User: The target is a DinB family protein from Streptomyces.

Target sequence: MSRTFERPPLLADERTSLTGWLELQRKILRWKCDGLSEEDARRSVVPTSPLMTMAGLLVHARWTEHTWLDVVFLGGDSTPNPAFDESAPEDADWSTDGVTLAQVLADYEAQCVHSDEIIAAASLDDVARHPDFPRNRANLRWILTHLIEETGRHAGHADIVRELIDGAKGYY

Starting nanobody, numbered sequentially along the chain: QVQLQESGGGLVQAGGSLRLSCAASGNIFGIDFMGWYRQAPGKEREFVAGIWSGETYYADSVKGRFTISRDNAKNTVYLQMNSLKPEDTAVYYCAAMKDWNFREYWGQGTQVTVSS

Predicted structure:
Amino acid sequence: MSRTFERPPLLADERTSLTGWLELQRKILRWKCDGLSEEDARRSVVPTSPLMTMAGLLVHARWTEHTWLDVVFLGGDSTPNPAFDESAPEDADWSTDGVTLAQVLADYEAQCVHSDEIIAAASLDDVARHPDFPRNRANLRWILTHLIEETGRHAGHADIVRELIDGAKGYY
Amino acid sequence: QVQLQESGGGLVQAGGSLRLSCAASGNIFGIDFMGWYRQAPGKEREFVAGIWSGETYYADSVKGRFTISRDNAKNTVYLQMNSLKPEDTAVYYCAAMKDWNFREYWGQGTQVTVSS
Repeated sequence: MSRTFERPPLLADERTSLTGWLELQRKILRWKCDGLSEEDARRSVVPTSPLMTMAGLLVHARWTEHTWLDVVFLGGDSTPNPAFDESAPEDADWSTDGVTLAQVLADYEAQCVHSDEIIAAASLDDVARHPDFPRNRANLRWILTHLIEETGRHAGHADIVRELIDGAKGYY
Repeated sequence: QVQLQESGGGLVQAGGSLRLSCAASGNIFGIDFMGWYRQAPGKEREFVAGIWSGETYYADSVKGRFTISRDNAKNTVYLQMNSLKPEDTAVYYCAAMKDWNFREYWGQGTQVTVSS
């Protein structure tokens, strides 16, 4: 019937296009969790990717934004981001241990708000401030493009996972 | 997990040369960056040279003296260090990174000492 979310304007400047496409992907990803119980949000339905649950996708999306914006772009402290914890498993940024779905969603939304503040305060041409190569080679334009790519790819994974859980379909 | 095995460090006179090696093994699929960092006594670790997405990169302090190369068949990177100076004295660490999860993997470090 009607679309849940609007696409960015067809004729827009680069910043409006990049931020609008990122926001669309974020909204789709969150929307795919609507109506799920705690149990269903944690259900492993892809045998070869057991941590790719609905909740796991949101946890990963949160840490992906934190990685690229807080740690890489701003050069900030990586704690407590598990992607930078050398003692943690390689896939620790997918873990939903010890958190509810409500907390997972709240954490993702808080990160997205914080990400938007970072993005708004900088030029697309600004280079990442991370002290170490290769992280300090990306500019904000590249980072936004990558976040659109990764969040969108994972929204597609969420489509499949949701359908396997309860048969719900929909692009948006 | 990725394991990195470094070799080739040692003591050398100023003006001399050394070649460091770093062999990667384990779950190496998805590694997009391999490179060398160094840490001198009392200083923070710093980037030396790297290969990222097929391109080579060098810190300004080593350009023209050091050359990084890769043997894809052996999953090994090399750092040829020429015209060594006492200020190149440091522990040299090999690092690898997978682009898609930003997981860092580090070697144990190998000591390079350049005497004057």

All structures and binding effects discussed here are computed predictions, not experimental measurements.

What happens when the binder takes W52Y, M97E, F102M and E104P?

Model: Originally, W52 rests on target F133, P134 and R137, and M97 on P134 and R135. F102 touches target T67, W68, V72 and R135, while E104 pairs with R135 but lies near the like-charged E86. Predicted binding is about the same, so the starting design remains the current lead. Binder E97 takes over the salt bridge and P104 removes the repulsion, but Y52 and M102 cover less of the target. Gains and losses may cancel.

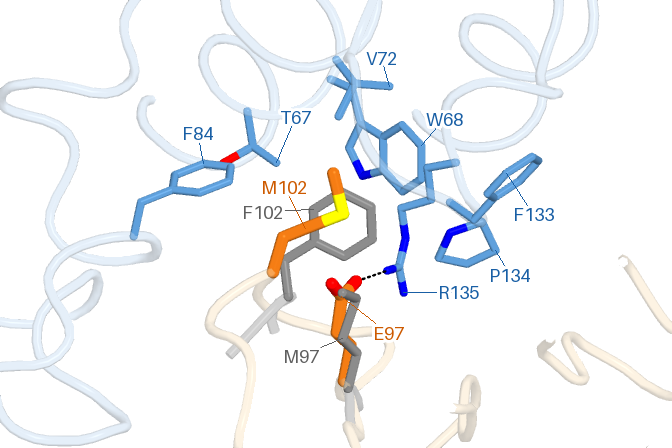
F102M and M97E near target T67, F84 and R135, with old side chains gray, new ones orange and target residues blue. Throughout, dashed lines are the polar contacts of just the one model drawn; the description keeps to bonds found in a majority of the models.

User: What about F33Y, Y57F and Y105W?

Model: F33 lies against target F133 and P134, Y57 against F133 and R137, and Y105 hydrogen-bonds to target E90. The ranking hardly moves, and nothing is kept. Binder Y33 and F57 retain those partners, while W105 leans on E90 without the bond. These aromatic exchanges probably preserve the general fit.

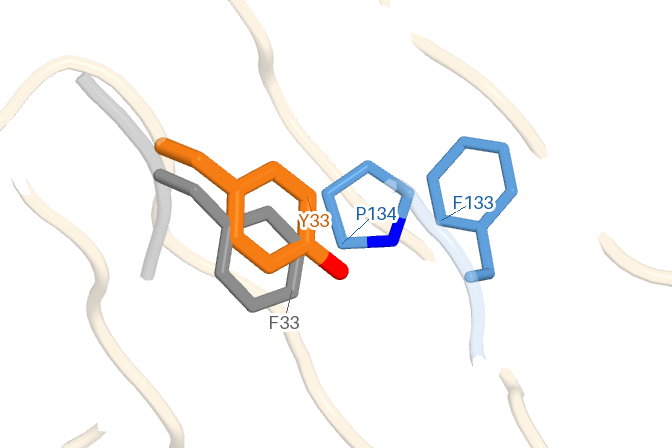
F33Y beside target F133 and P134.

User: And K98R, N101D and F102S?

Model: In CDR3, K98 forms a salt bridge with target E90, N101 grazes A83 and E90, and F102 covers the patch around target W68. The variant ranks level with the current lead, which stays. Binder R98 keeps the bridge, D101 has no lasting contact, and S102 touches target T67 and F84 while retaining a backbone hydrogen bond to R135. A large ring at 102 seems dispensable.

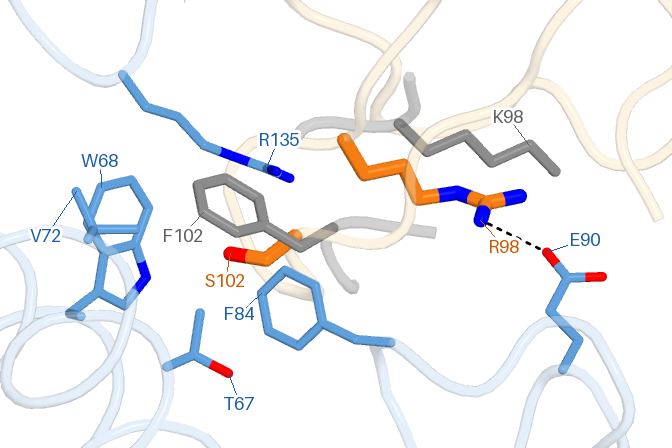
F102S and K98R with target T67, F84, E90 and R135.

User: How do K98Y, W100F, N101D and E104L fare?

Model: K98 and E104 make salt bridges to target E90 and R135, while W100 only brushes target E150, and N101 A83 and E90. This design ranks lower and is dropped. It has no reliably predicted placement, so its contacts are unknown. Removing both bridges could be responsible.

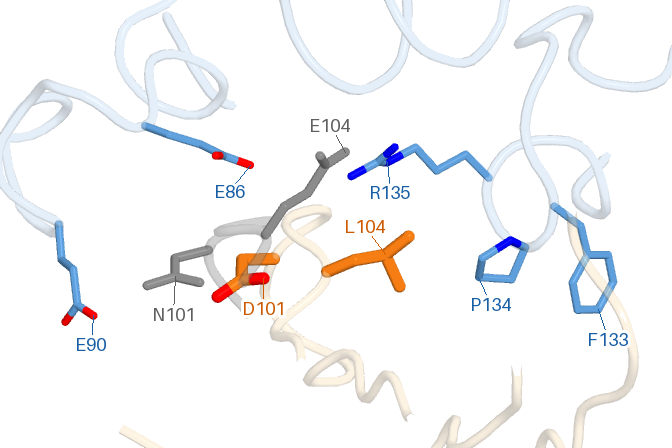
E104L and N101D with target E86, E90 and R135.

User: What comes of D99E, N101T, F102P and E104L?

Model: Binder D99 and N101 make little or no contact, F102 covers the target's W68 patch, and E104 sits near target R135 and E86. Predicted binding is stronger, and this becomes the current lead. P102 rests on target T67 and F84 and keeps the backbone bond to R135. L104 lies against R135, while binder E99 and T101 find no steady partner. Proline may stiffen the loop and leucine may relieve repulsion, but neither is tested alone.

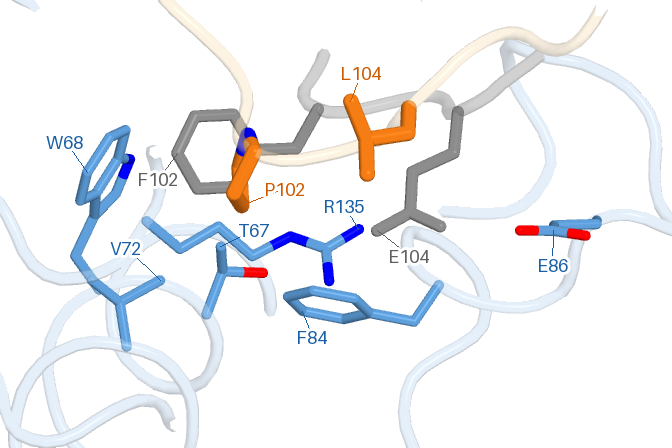
F102P and E104L with target T67, F84, E86 and R135.

User: Suppose that design takes F33A, W52Y, G54T and T101R.

Model: Here F33 touches target F133 and P134, W52 touches R137, and binder G54 and T101 are unengaged. Expected binding is essentially unchanged, as is the current lead. The binder shifts, with A33 and Y52 on target F133 and P134. R101 pairs with target E90 and bonds to the D85 and A88 backbones. However, binder R103 loses its bonds to target D85 and P89, possibly offsetting that gain.

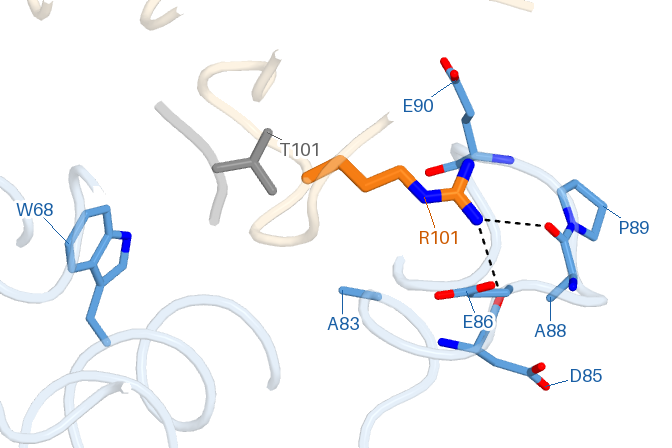
T101R beside target D85, A88 and E90.

User: What does W52Y do alone?

Model: W52, in CDR2, leans on target R137. The two designs are comparable by the score, so tryptophan stays. Y52 meets target F133 and P134 instead, apparently an even trade.

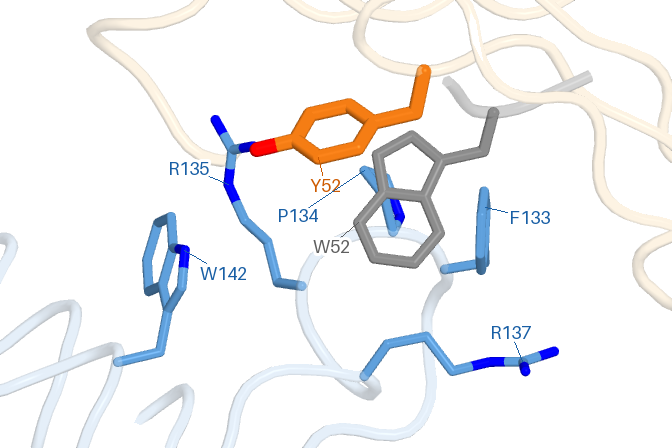
W52Y with target F133, P134 and R137.

User: And W52Y together with Y57F, W100S and P102L?

Model: W52 and Y57 share target R137, Y57 also touches F133, W100 has no steady partner, and P102 sits on target T67 and F84. The result is inferior by the score and is set aside. Y52 touches target P134, F57 keeps its contacts, S100 grazes target H60, and L102 trades F84 for W68. Since the first two substitutions appear in neutral steps, suspicion falls on W100S or P102L.

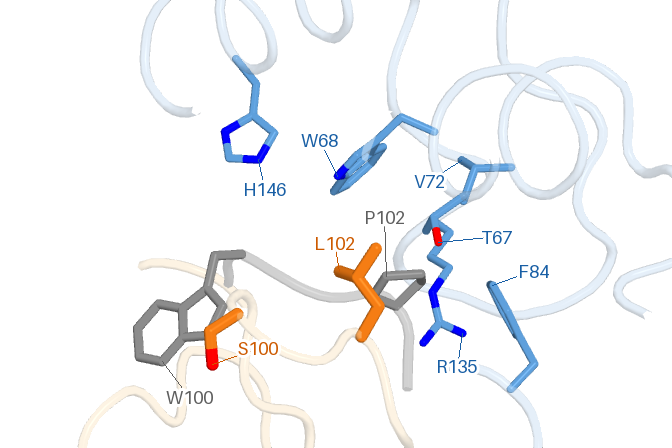
P102L and W100S with target T67, W68, F84 and H146.

User: How about E99Y, P102L, L104D and Y105K?

Model: E99 is unengaged, P102 touches target T67 and F84, and L104 and Y105 meet target R135 and E90, respectively. This is expected to be a weaker binder, so the current lead holds. Y99 reaches target H146, and L102 adds W68. D104 and K105 form salt bridges with R135 and E90, but binder K98 loses its own. The lysines may compete for E90, and losing proline may again matter.

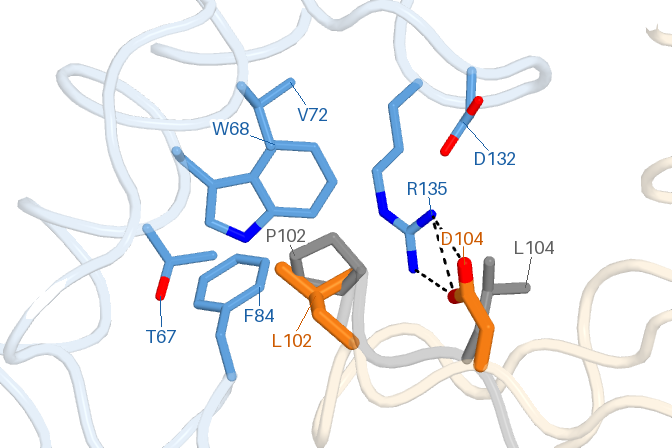
P102L and L104D with target W68, F84 and R135.

User: What follows from Y57M, K98Y, W100R and T101I?

Model: Y57 lies on target F133 and R137, K98 pairs with target E90, and binder W100 and T101 lack stable contacts. Predicted binding is far weaker, and the set is discarded. No dependable binding arrangement emerges. Both variants containing K98Y behave this way, which suggests that the lysine's salt bridge helps anchor CDR3, although other substitutions accompany it each time.

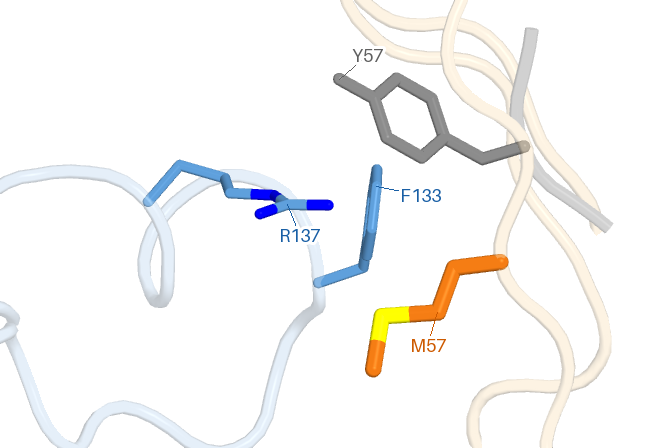
Y57M beside target F133 and R137.

User: What about F33N, Y57S and P102K?

Model: F33 and Y57 share target F133, also touching P134 and R137, respectively, and P102 rests on target T67 and F84. The variant ranks lower and is not kept. N33 retains only P134, and S57 only F133. K102 gains target W68 and a salt bridge to E150 but leaves F84. The new charge pair may not repay the lost packing and loop rigidity.

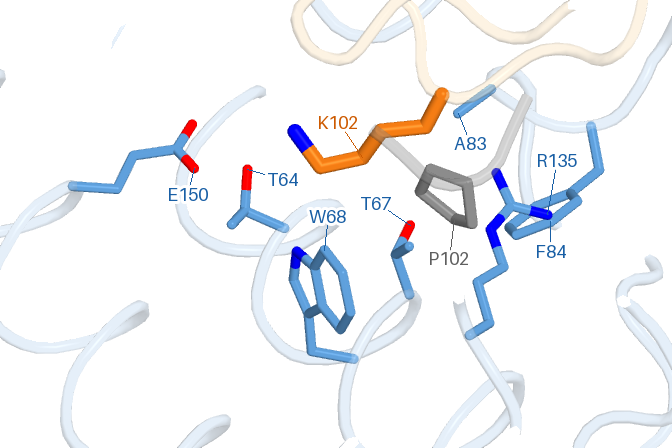
P102K with target T67, W68, F84 and E150.

User: And F33A by itself?

Model: F33, in CDR1, presses on target F133 and P134. The alanine version is superior by the score and becomes the current lead. A33 touches P134 and the binder repositions, gaining hydrogen bonds from its E99 backbone to target R135 and from W100 to target E90. Some contacts go, including binder P102's bond to R135. Removing the ring probably lets the nanobody settle differently, a benefit that accompanying substitutions may mask in the earlier F33A and F33N steps.

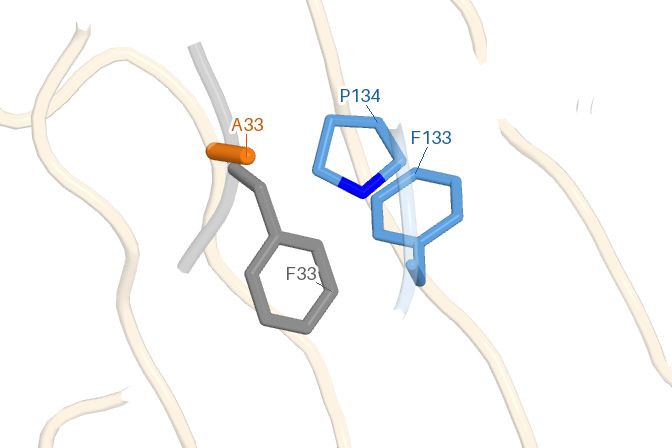
F33A beside target F133 and P134.

User: What do S53Y, G54D and M97A do from there?

Model: Binder S53 and G54 have no steady partners, while M97 contacts target P134 and R135. The design ranks higher, so all three substitutions enter the current lead. Y53 and D54 remain unengaged, and A97 only skims target F133 and P134. Elsewhere, binder P102 and Y105 gain packing against target R135 and E90, respectively. A smaller residue at 97 may make room, though this step cannot separate the three.

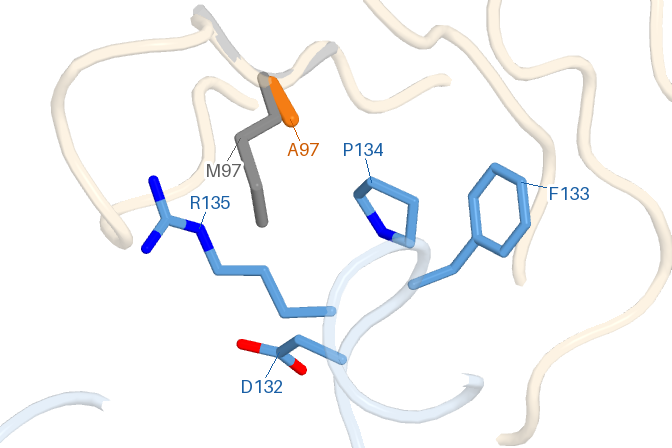
M97A with target F133, P134 and R135.

User: What is the effect of T101W?

Model: T101 now hydrogen-bonds through its backbone to target R135. The variant is expected to be a much weaker binder, so threonine stays. W101 lies against target A83 and E90 and bonds to the A83 backbone. Its R135 bond is gone, as are binder W100's bond to E90 and P102's packing against R135. The rigid ring likely disrupts its neighbours. Size alone may not explain it, since arginine here belongs to a neutral set on an earlier lead.

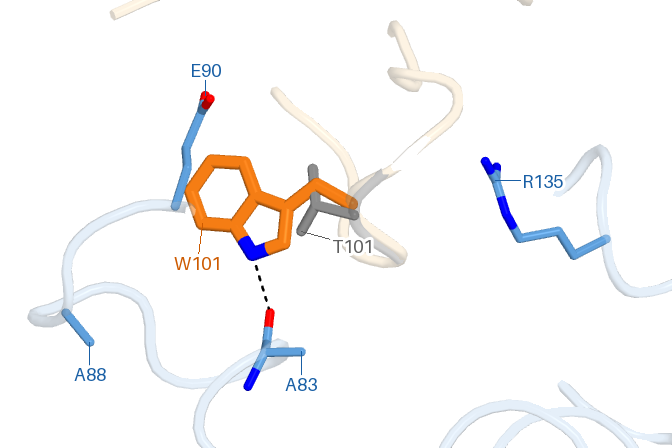
T101W with target A83, E90 and R135.

User: How do A33S, Y57H, T101I and Y105V compare?

Model: A33 now touches target F133 and P134, and Y57 touches F133 and R137. T101 and Y105 bond to target R135 and E90, respectively. This set ranks far lower and is left behind. S33, H57 and I101 keep those partners, but I101 also presses on E90, V105 loses contact, and binder W100 loses its E90 bond. Disturbance around target E90 is a plausible cause.

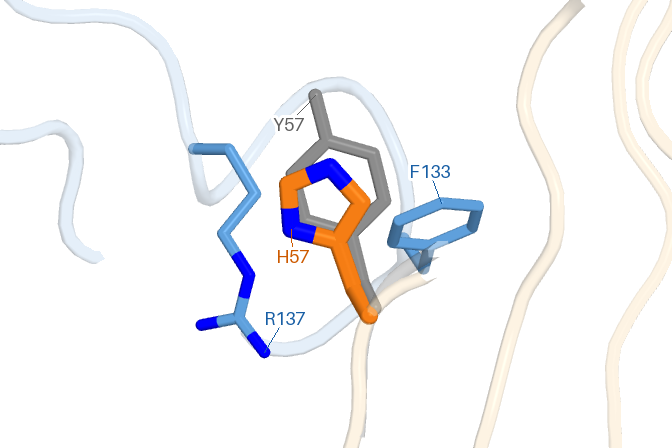
Y57H beside target F133 and R137.

User: And I28T, Y57F, A97E and P102A?

Model: I28 is unengaged, Y57 rests on target F133 and R137, and A97 skims F133 and P134. P102 fits against target T67, A83, F84 and R135. Predicted binding is much weaker, so the current lead stands. Contacts at binder 28 and 57 are unchanged. E97 touches P134 and forms a salt bridge with R135, while A102 keeps only A83 and F84, and binder E99 loses its backbone bond to R135. Refilling position 97 or removing proline may unsettle the loop.

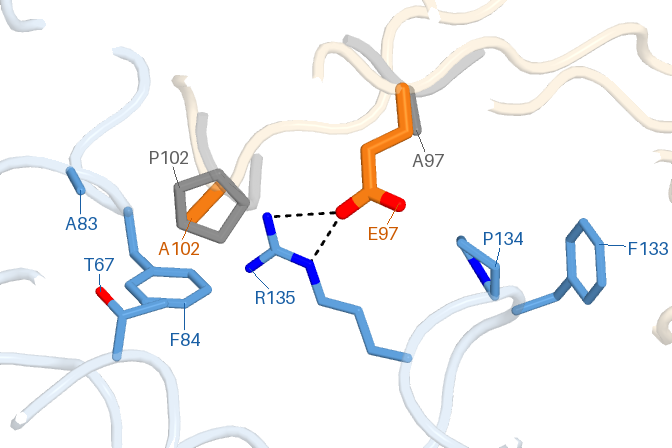
P102A and A97E with target A83, F84, P134 and R135.

User: Which design is best overall, and what does this target want from a binder?

Model: The best carries F33A, S53Y, G54D, M97A, D99E, N101T, F102P and E104L. It ranks far higher than the start, and its interface is predicted with confidence.

Final sequence: QVQLQESGGGLVQAGGSLRLSCAASGNIFGIDAMGWYRQAPGKEREFVAGIWYDETYYADSVKGRFTISRDNAKNTVYLQMNSLKPEDTAVYYCAAAKEWTPRLYWGQGTQVTVSS

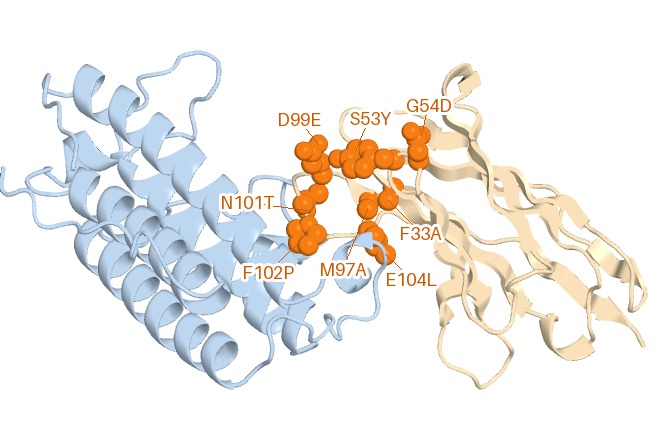
The final complex, with the target pale blue, the binder pale orange and side chains that differ from the start as orange spheres.

The predictions favor aromatic binder residues at 47, 52 and 57 around the target's F133, P134 and R137 patch, with binder Y37 bonding to the F133 backbone, although 37 and 47 are never varied. Beside these, they favor alanine at 33 and, less certainly, at 97.

In CDR3, they favor a positive residue at 98 and hydrogen-bonding aromatics at 100 and 105, all facing target E90. The backbones of binder 99 and 101 hold target R135, proline at 102 fits against target T67, A83, F84 and R135, and leucine at 104 rests on target D132. Binder R103, also never varied, bonds to the target backbone at P82, A83, D85, A88 and P89.

The predictions argue most directly against tryptophan at binder 101 and, from combined substitutions, against tyrosine at 98 or giving up proline at 102. An added salt bridge is no guarantee of stronger predicted binding, especially when it disturbs existing contacts with target E90 or R135.